# Shaping a minibinder against a CheW-like domain

The target is a CheW-like domain-containing protein from Wohlfahrtiimonas: MNIRGIVYTIDNILCITKIDDISEVVQGIKPAPVPLTKEWLVGTIQLRGNIVPVTDILKFSNQSIINRSSEQHKNNILIIQKNEWQFGIKVNRLMGIRVIRATQQEAHQLPPEFSGVPEIVQGMYEIDEGYLYNINLTKLIDHPQFMHPELL

The starting binder has 69 residues: NREELLKLMKEKIEILKYLASLGGKSGWWYKYLVRRYDKFFNKYKEEFKNDPEYRKLYKELQEIKKEVQ

This is the structural model for those sequences.
């Protein structure tokens, strides 16, 4: 069955998220850091009068991974809204919208980058560029720590 | 451990005040944090009910709660 979604990278892992799950994409805005919070909380951005928390999913999933980004890293943020919940996910590269006309396969080998959040990996597609992982970012709200960015 | 708990309570209030200064009072995340921090304060209410610093911070939190509603 076809999927239409936004293609992006987390580290070097190719991901697709169906377009219906993404309310908008924010580029070039640096989130404002929040004191006394976990490193995986990049900070906040202001969207239409609301403060939206922005999460670095790689750091959230695996705190032992050395941060590869520097001050040169672009701020590409996917905005997810489900019911009342609104949050941002910082991604590495945005690669545009793509329609995949293949059958989704099970992701038997979970990339280590997602070891802390296996519930968001729905499956994968085999494409010319390799494996494209189907990611459901809305499931992050069910993670026990995602909503608790304070240091305690 | 008492001093650490009071420090954590103060830090939570500081986070809320900072987010409010950015215009965050109307968002779901701010409201969620207020409810979560209120639960944390109430968890220790019997232990700290006569502590002047706790009472001051608890009052501040209740004022913040009123502003969210």
């Amino acid at each position: 069955m076809n999927i239409r979604g936004i293609v992006y990278t987390i580290d070097n892992i190719l991901c697709i998220t169906k377009i219906d799950d993404i309310s908008e994409v924010v580029q070039g805005i640096k989130p404002a850091p929040v004191p006394l919070t976990k490193e995986w909380l990049v900070g906040t951005i202001q969207l239409r009068g609301n403060i939206v928390p922005v999460t670095d999913i790689l750091k959230f999933s695996n705190q032992s991974i050395i941060n590869r980004s520097s001050e040169q890293h672009k701020n590409n943020i996917l905005i997810i809204q489900k019911n009342e919940w609104q949050f941002g996910i910082k991604v590495n590269r945005l690669m545009g919208i793509r329609v995949i006309r293949a059958t989704q396969q099970e992701a038997h080998q979970l990339p280590p980058e997602f070891s802390g959040v296996p519930e968001i990996v729905q499956g994968m597609y085999e494409i010319d560029e390799g494996y494209l992982y189907n990611i459901n970012l809305t499931k992050l709200i069910d993670h026990p720590q995602f909503m608790h960015p304070e240091l305690l | 451990n008492r001093e650490e708990l009071l420090k954590l309570m103060k830090e939570k209030i500081e986070i809320l005040k900072y987010l409010a200064s950015l215009g965050g009072k109307s968002g779901w995340w701010y409201k969620y944090l207020v409810r979560r921090y209120d639960k944390f304060f109430n968890k220790y209410k019997e232990e700290f009910k006569n502590d002047p610093e706790y009472r001051k911070l608890y009052k501040e939190l209740q004022e913040i709660k009123k502003e969210v509603q």

The target's site combines a loop running from Pro33 to Thr37, a largely strand-based surface around Ile51, Pro53 and Trp85, and a tail from Met147 to Leu152. The binder meets it with two helices and the loop between them. All structures and binding effects here are computed, so however plausible, they remain predictions. Each round builds on the best design so far and is compared with it.

## The helices and their connecting loop

Round 1 changes binder Tyr32 to Met and Arg36 to Val, which appears neutral for predicted binding. Tyr32 rests against target Trp85 and Met147, both original residues hydrogen-bond to target His148, and Arg36 forms a salt bridge with target Glu150. The replacements only graze the tail. A new contact between binder Trp28 and target Phe87 may compensate, but neither substitution is kept.

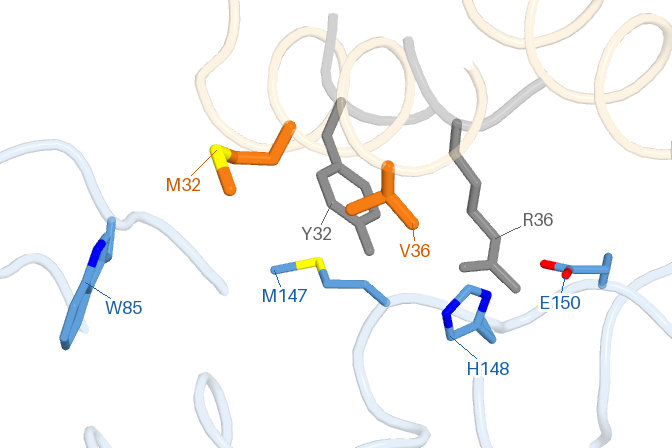
Tyr32 to Met and Arg36 to Val near target Trp85, Met147, His148 and Glu150, with old side chains gray, new ones orange and target residues blue. Dashes in these pictures mark polar contacts in a single prediction; only those that persist from model to model count as bonds in the text.

Round 2 takes binder Ile15 to Phe and Gly24 to Ile, and the model estimates that binding diminishes. Originally, Ile15 leans on target Leu36 and Gly24 brushes target Ile51. The variant cannot be placed reliably and is dropped. Added bulk at either position could be responsible.

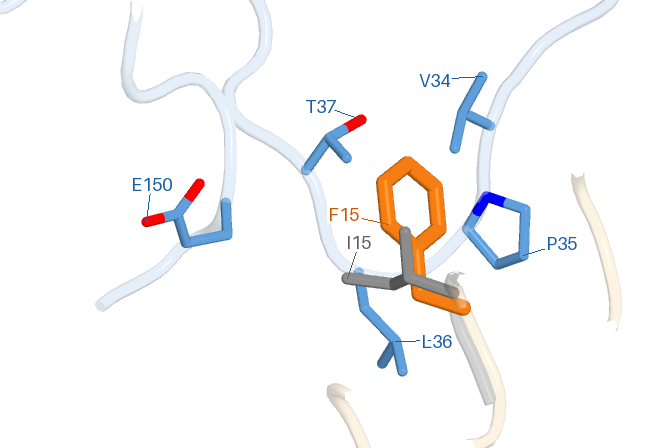
Ile15 to Phe, laid onto the earlier design's pose, beside target Val34 to Thr37 and Glu150.

Round 3 changes Gly27 to Ser in the binder's loop, and the binder is now expected to bind more readily. Glycine skims target Asn50, while serine also lightly reaches Ile51. Binder Leu19 and Trp29 settle against that isoleucine too, although binder Ser26 loses its hydrogen bond to Asn50. Serine is less flexible than glycine and may steady the loop. It carries forward.

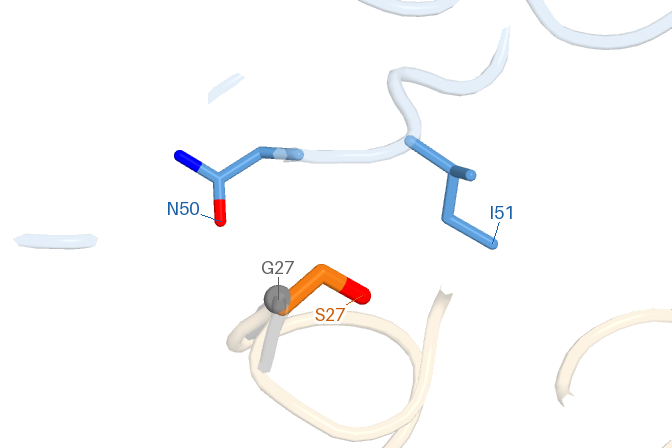
Gly27 to Ser beside target Asn50 and Ile51.

In round 4, substituting binder Leu22 to His and Arg36 to Gln is neutral for predicted affinity. Position 22 hydrogen-bonds to target Gln46 through its backbone, so the bond survives the swap. Gln36 still touches target His148 but lacks arginine's hydrogen bond, while binder Ser26 gains one to the backbone of target Gly49. The best design so far stands.

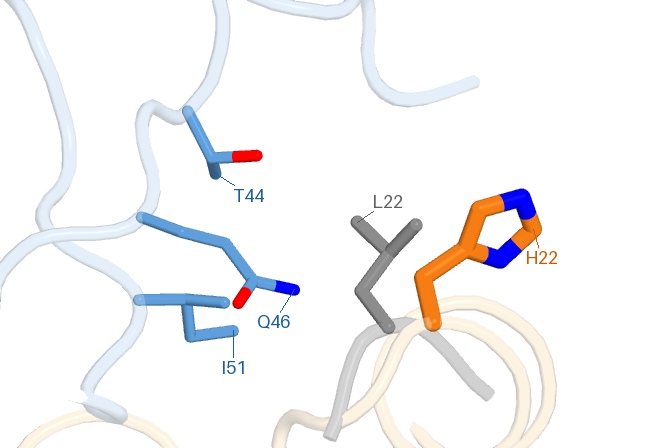
Leu22 to His near target Thr44, Gln46 and Ile51.

Round 5 tries binder Trp29 to Tyr, which weakens the modelled association. Tryptophan spans target Thr44, Ile51, Pro53, Met147 and Pro149, and hydrogen-bonds to the Met147 backbone. Tyrosine retains only the packing with Pro53 and Met147, and binder Tyr32 lets go of target His148. A hydroxyl may be awkward on this largely nonpolar surface. Trp29 stays.

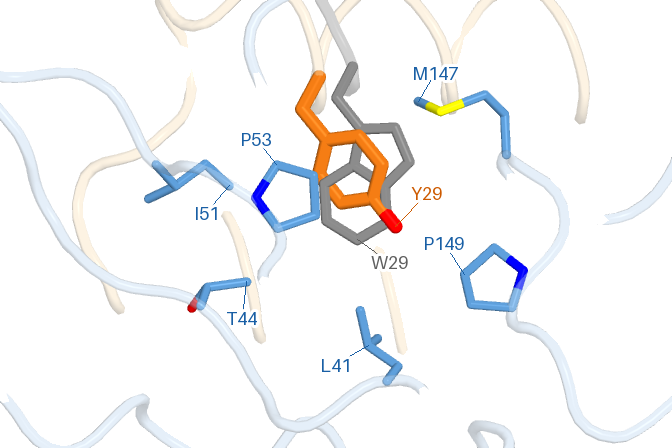
Trp29 to Tyr among target Leu41, Thr44, Ile51, Pro53, Met147 and Pro149.

For round 6's variant, binder Ser27 to Gln, the computed strength of binding shrinks. Serine sits lightly against target Asn50 and Ile51, whereas glutamine yields no dependable model of the complex. The longer side chain may not fit here, and serine remains.

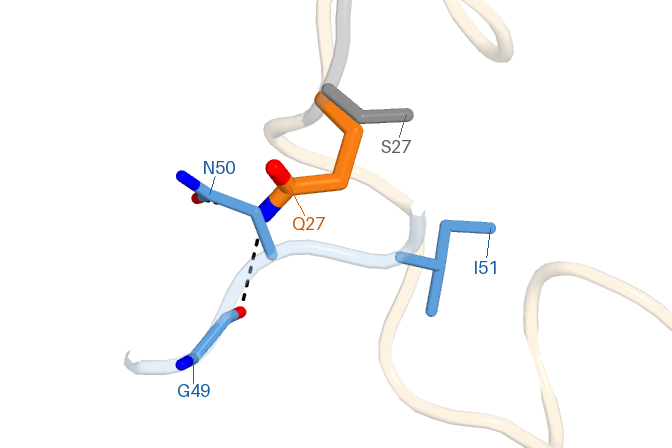
Ser27 to Gln near target Gly49, Asn50 and Ile51.

## Helix 1 and the target's Leu36 loop

Round 7 changes binder Tyr18 to His, which appears to boost predicted binding. Both rings lie against target Val34 and Pro35. Histidine lacks tyrosine's hydrogen bond to the target Pro33 backbone in this model, and binder Glu14 slips off target Leu36, so the contacts do not explain the gain. His18 joins the best design so far.

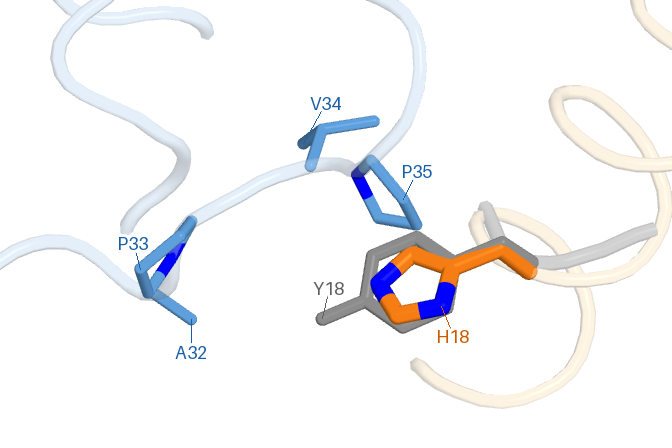
Tyr18 to His along target Ala32 to Pro35.

Round 8 takes binder Ile15 to Thr, and the model estimates a large loss of binding. Isoleucine presses against target Leu36 and Glu150, while threonine only brushes Val34, Pro35 and Leu36. Being smaller and more polar, it probably covers this greasy loop poorly. Ile15 is retained.

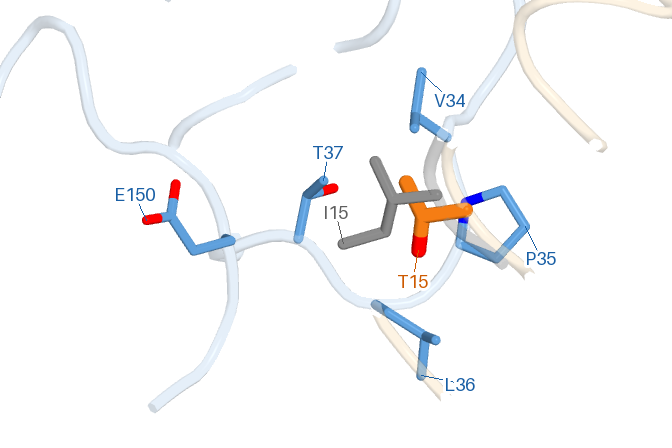
Ile15 to Thr facing target Val34 to Thr37 and Glu150.

## The target's tail

Round 9 changes binder Tyr32 to Phe, and the binder is predicted to bind about as before. The ring still meets target Trp85, Met147 and His148, losing only the hydrogen bond to His148. The hydroxyl therefore seems dispensable, but with no gain, tyrosine stays.

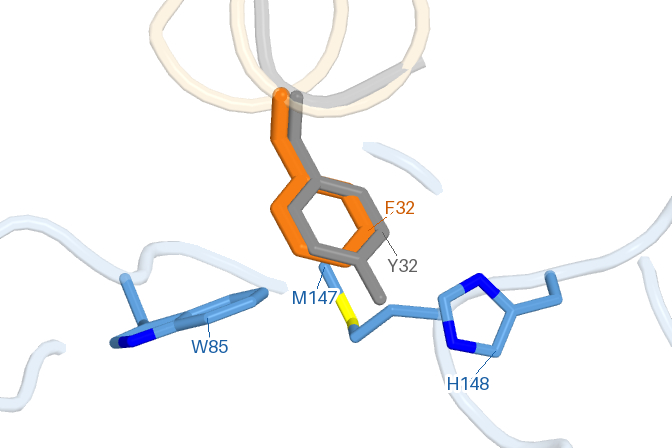
Tyr32 to Phe against target Trp85, Met147 and His148.

In round 10, the binder's Lys12 to Arg substitution greatly enhances predicted affinity. Lysine hydrogen-bonds to the backbone of target Leu152. Arginine keeps that bond while also lying against target Glu150 and forming a salt bridge with it. Its broad, charged guanidinium group probably helps it engage both at once.

Elsewhere, binder Glu14 returns to target Leu36, binder Leu33 meets target Pro149, and binder Tyr32 trades target His148 for a hydrogen bond to the Met147 backbone. Arg12 carries forward.

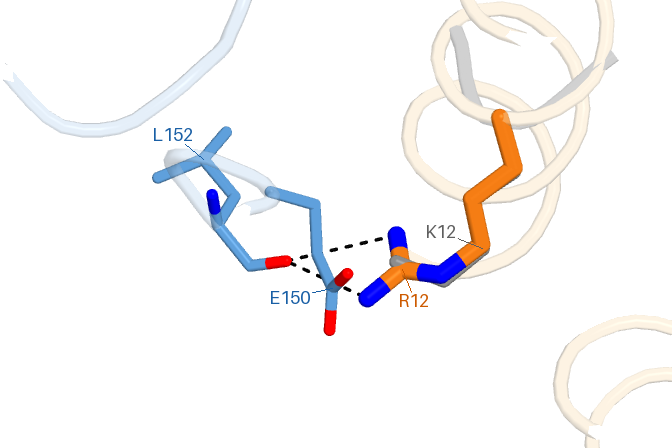
Lys12 to Arg beside target Glu150 and Leu152.

## The rim around Leu36 and Gln46

Round 11 pairs binder Glu14 to Lys with Ile15 to Val, weakening the modelled association relative to the best design so far. Position 14 touches target Leu36 either way. Valine keeps Leu36 and meets Thr37, but loses isoleucine's reach to target Glu150. The shorter side chain is a plausible cause, though this round cannot separate the substitutions. Both are discarded.

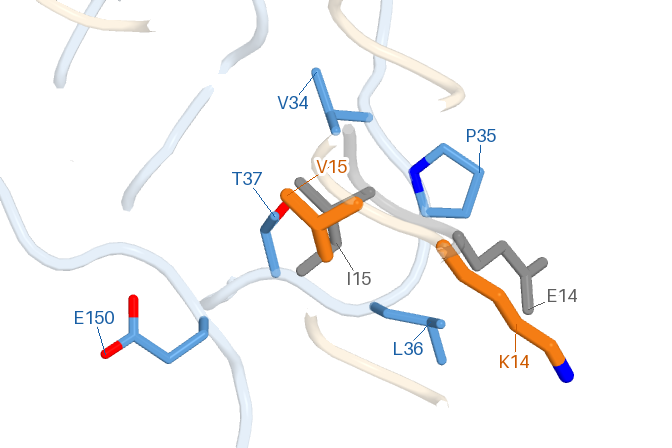
Glu14 to Lys and Ile15 to Val near target Val34 to Thr37 and Glu150.

With round 12's binder Glu11 to Asp and Leu22 to Trp, the computed strength of binding persists. Asp11 still touches target Leu36. Trp22 preserves the backbone bond to target Gln46 and adds packing on Ala32 and Gln46. However, binder Arg12 loses its salt bridge, and binder Ser27 loses a hydrogen bond it has by now formed to the target Ile51 backbone. Gains and losses may cancel, and neither substitution is adopted.

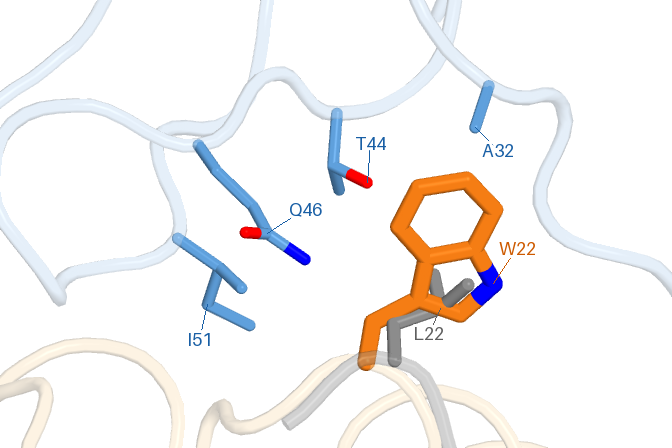
Leu22 to Trp near target Ala32, Thr44, Gln46 and Ile51.

Round 13 tests binder Glu14 to Lys alone, which appears neutral for predicted binding. Either side chain rests on target Leu36, presumably through its carbon stem, leaving charge unimportant. Glu14 stays, and suspicion for round 11's loss falls on Val15.

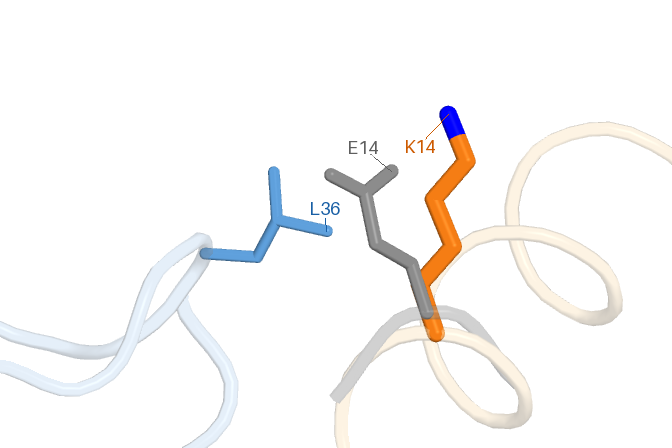
Glu14 to Lys beside target Leu36.

## The central surface and the tail

Round 14 takes binder Trp29 to Phe, and the model estimates essentially unchanged binding. Phenylalanine holds target Pro53 and Pro149 but gives up Leu41, Thr44 and Ile51, and binder Arg12's salt bridge disappears. Since a smaller ring is tolerated, tyrosine's earlier trouble may lie in its hydroxyl, although the surrounding design has changed. Trp29 remains the basis for comparison.

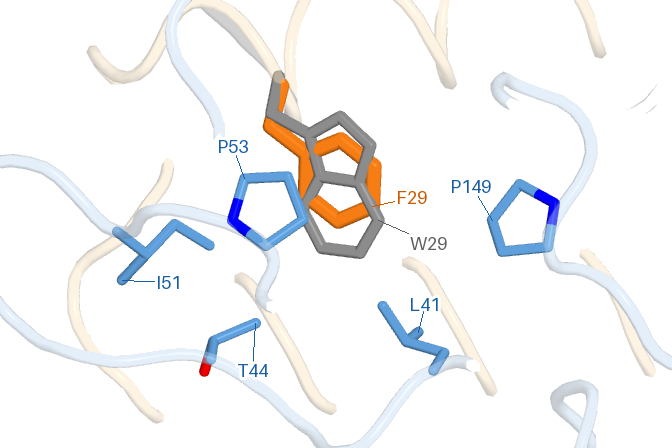
Trp29 to Phe among target Leu41, Thr44, Ile51, Pro53 and Pro149.

Round 15 changes binder Leu33 to Met, and the binder is expected to bind much as it did. Both nonpolar side chains cover target Pro149. Binder Arg12's salt bridge and some packing by binder Trp28 and Trp29 drop out without evident cost, a caution against reading too much into any single contact. Leucine is kept.

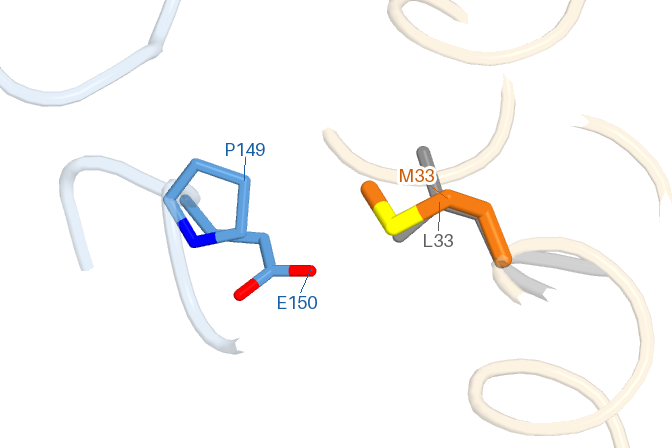
Leu33 to Met beside target Pro149 and Glu150.

In round 16, substituting binder Arg12 to Lys and Arg36 to Ser sharply reduces predicted affinity. Lys12 makes a salt bridge to target Glu150 but lacks arginine's packing there and its bond to the Leu152 backbone. Ser36 gives up arginine's links to Glu150 and His148, merely grazing the histidine. Undoing round 10 probably hurts, but serine's share is unknown. Both arginines stay.

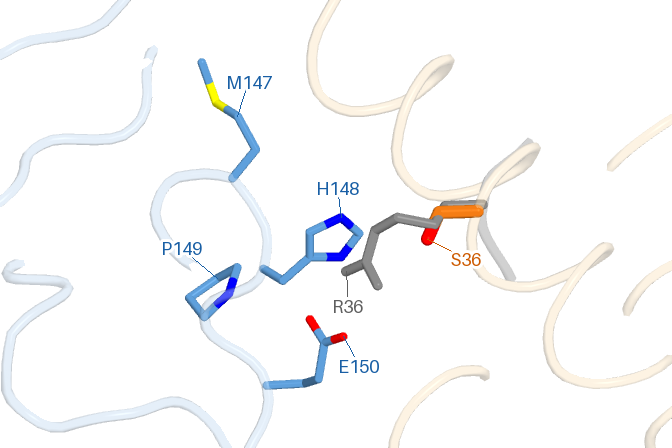
Arg36 to Ser alongside target Met147 to Glu150.

Round 17 tries binder Ser27 to Ala, which weakens the modelled association. Serine now nestles against target Asn50 and Ile51 and hydrogen-bonds to the Ile51 backbone. Alanine keeps only the packing on Ile51, suggesting that this spot rewards a hydroxyl as well as small size. Serine is retained.

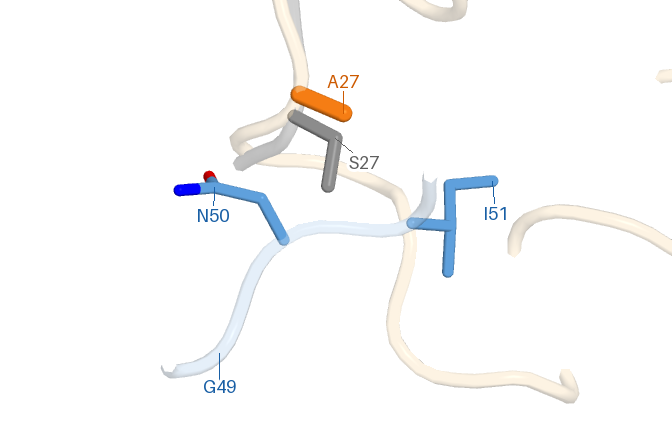
Ser27 to Ala near target Gly49, Asn50 and Ile51.

For round 18's variant, binder Leu8 to Ala with Trp29 to Phe, the computed strength of binding grows. Phe29 again narrows its contacts to target Pro53 and Pro149. Ala8 still touches target Leu152, now joined by binder Lys7 and Glu11, so trimming leucine may let the tail settle closer. Phe29 alone was neutral, which points to Ala8 or the combination. Both are kept.

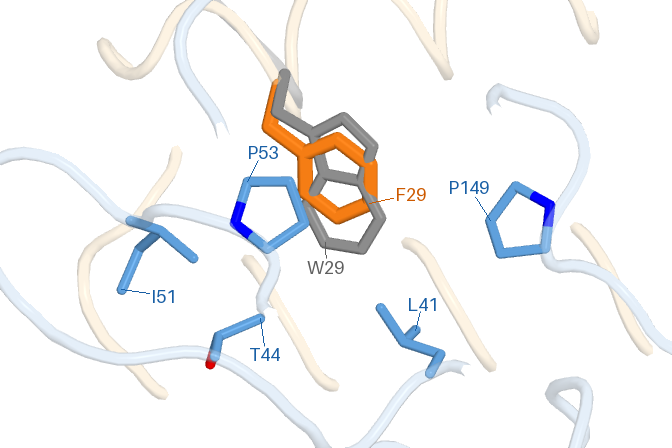
Trp29 to Phe over target Leu41, Thr44, Ile51, Pro53 and Pro149.

## The whole interface

The best design overall carries Ala8, Arg12, His18, Ser27 and Phe29. It has a confidently modelled interface and is predicted to bind far better than the start.

Its sequence is: NREELLKAMKERIEILKHLASLGGKSSWFYKYLVRRYDKFFNKYKEEFKNDPEYRKLYKELQEIKKEVQ

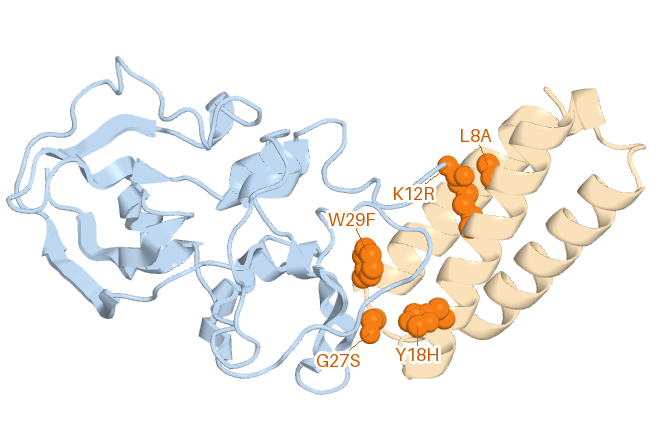
The final complex, with the target pale blue, the binder pale orange and side chains that differ from the start as orange spheres.

At the target's tail, the predictions favor arginine at binder position 12, reaching Glu150 and the Leu152 backbone, with a small residue at 8, at least alongside Phe29. Against the target's Leu36 loop, they favor isoleucine at binder position 15 and histidine at 18. Beside target Asn50 and Ile51, they favor the small hydrogen-bonding serine at 27.

On helix 2, binder Trp28 and Tyr32 cover target Trp85 and Met147, though Trp28 is never varied and Phe serves equally at 32. Position 29 suits Phe or Trp over the target's prolines, and 33 takes Leu or Met. Binder Arg36 adds polar links to the tail, but its own worth is never isolated. Positions 11, 14 and 22 look more forgiving.

The predictions argue against smaller or polar residues at 15, Gln or Ala at 27, Tyr at 29, lysine in place of Arg12, and enlarging 15 and 24 together.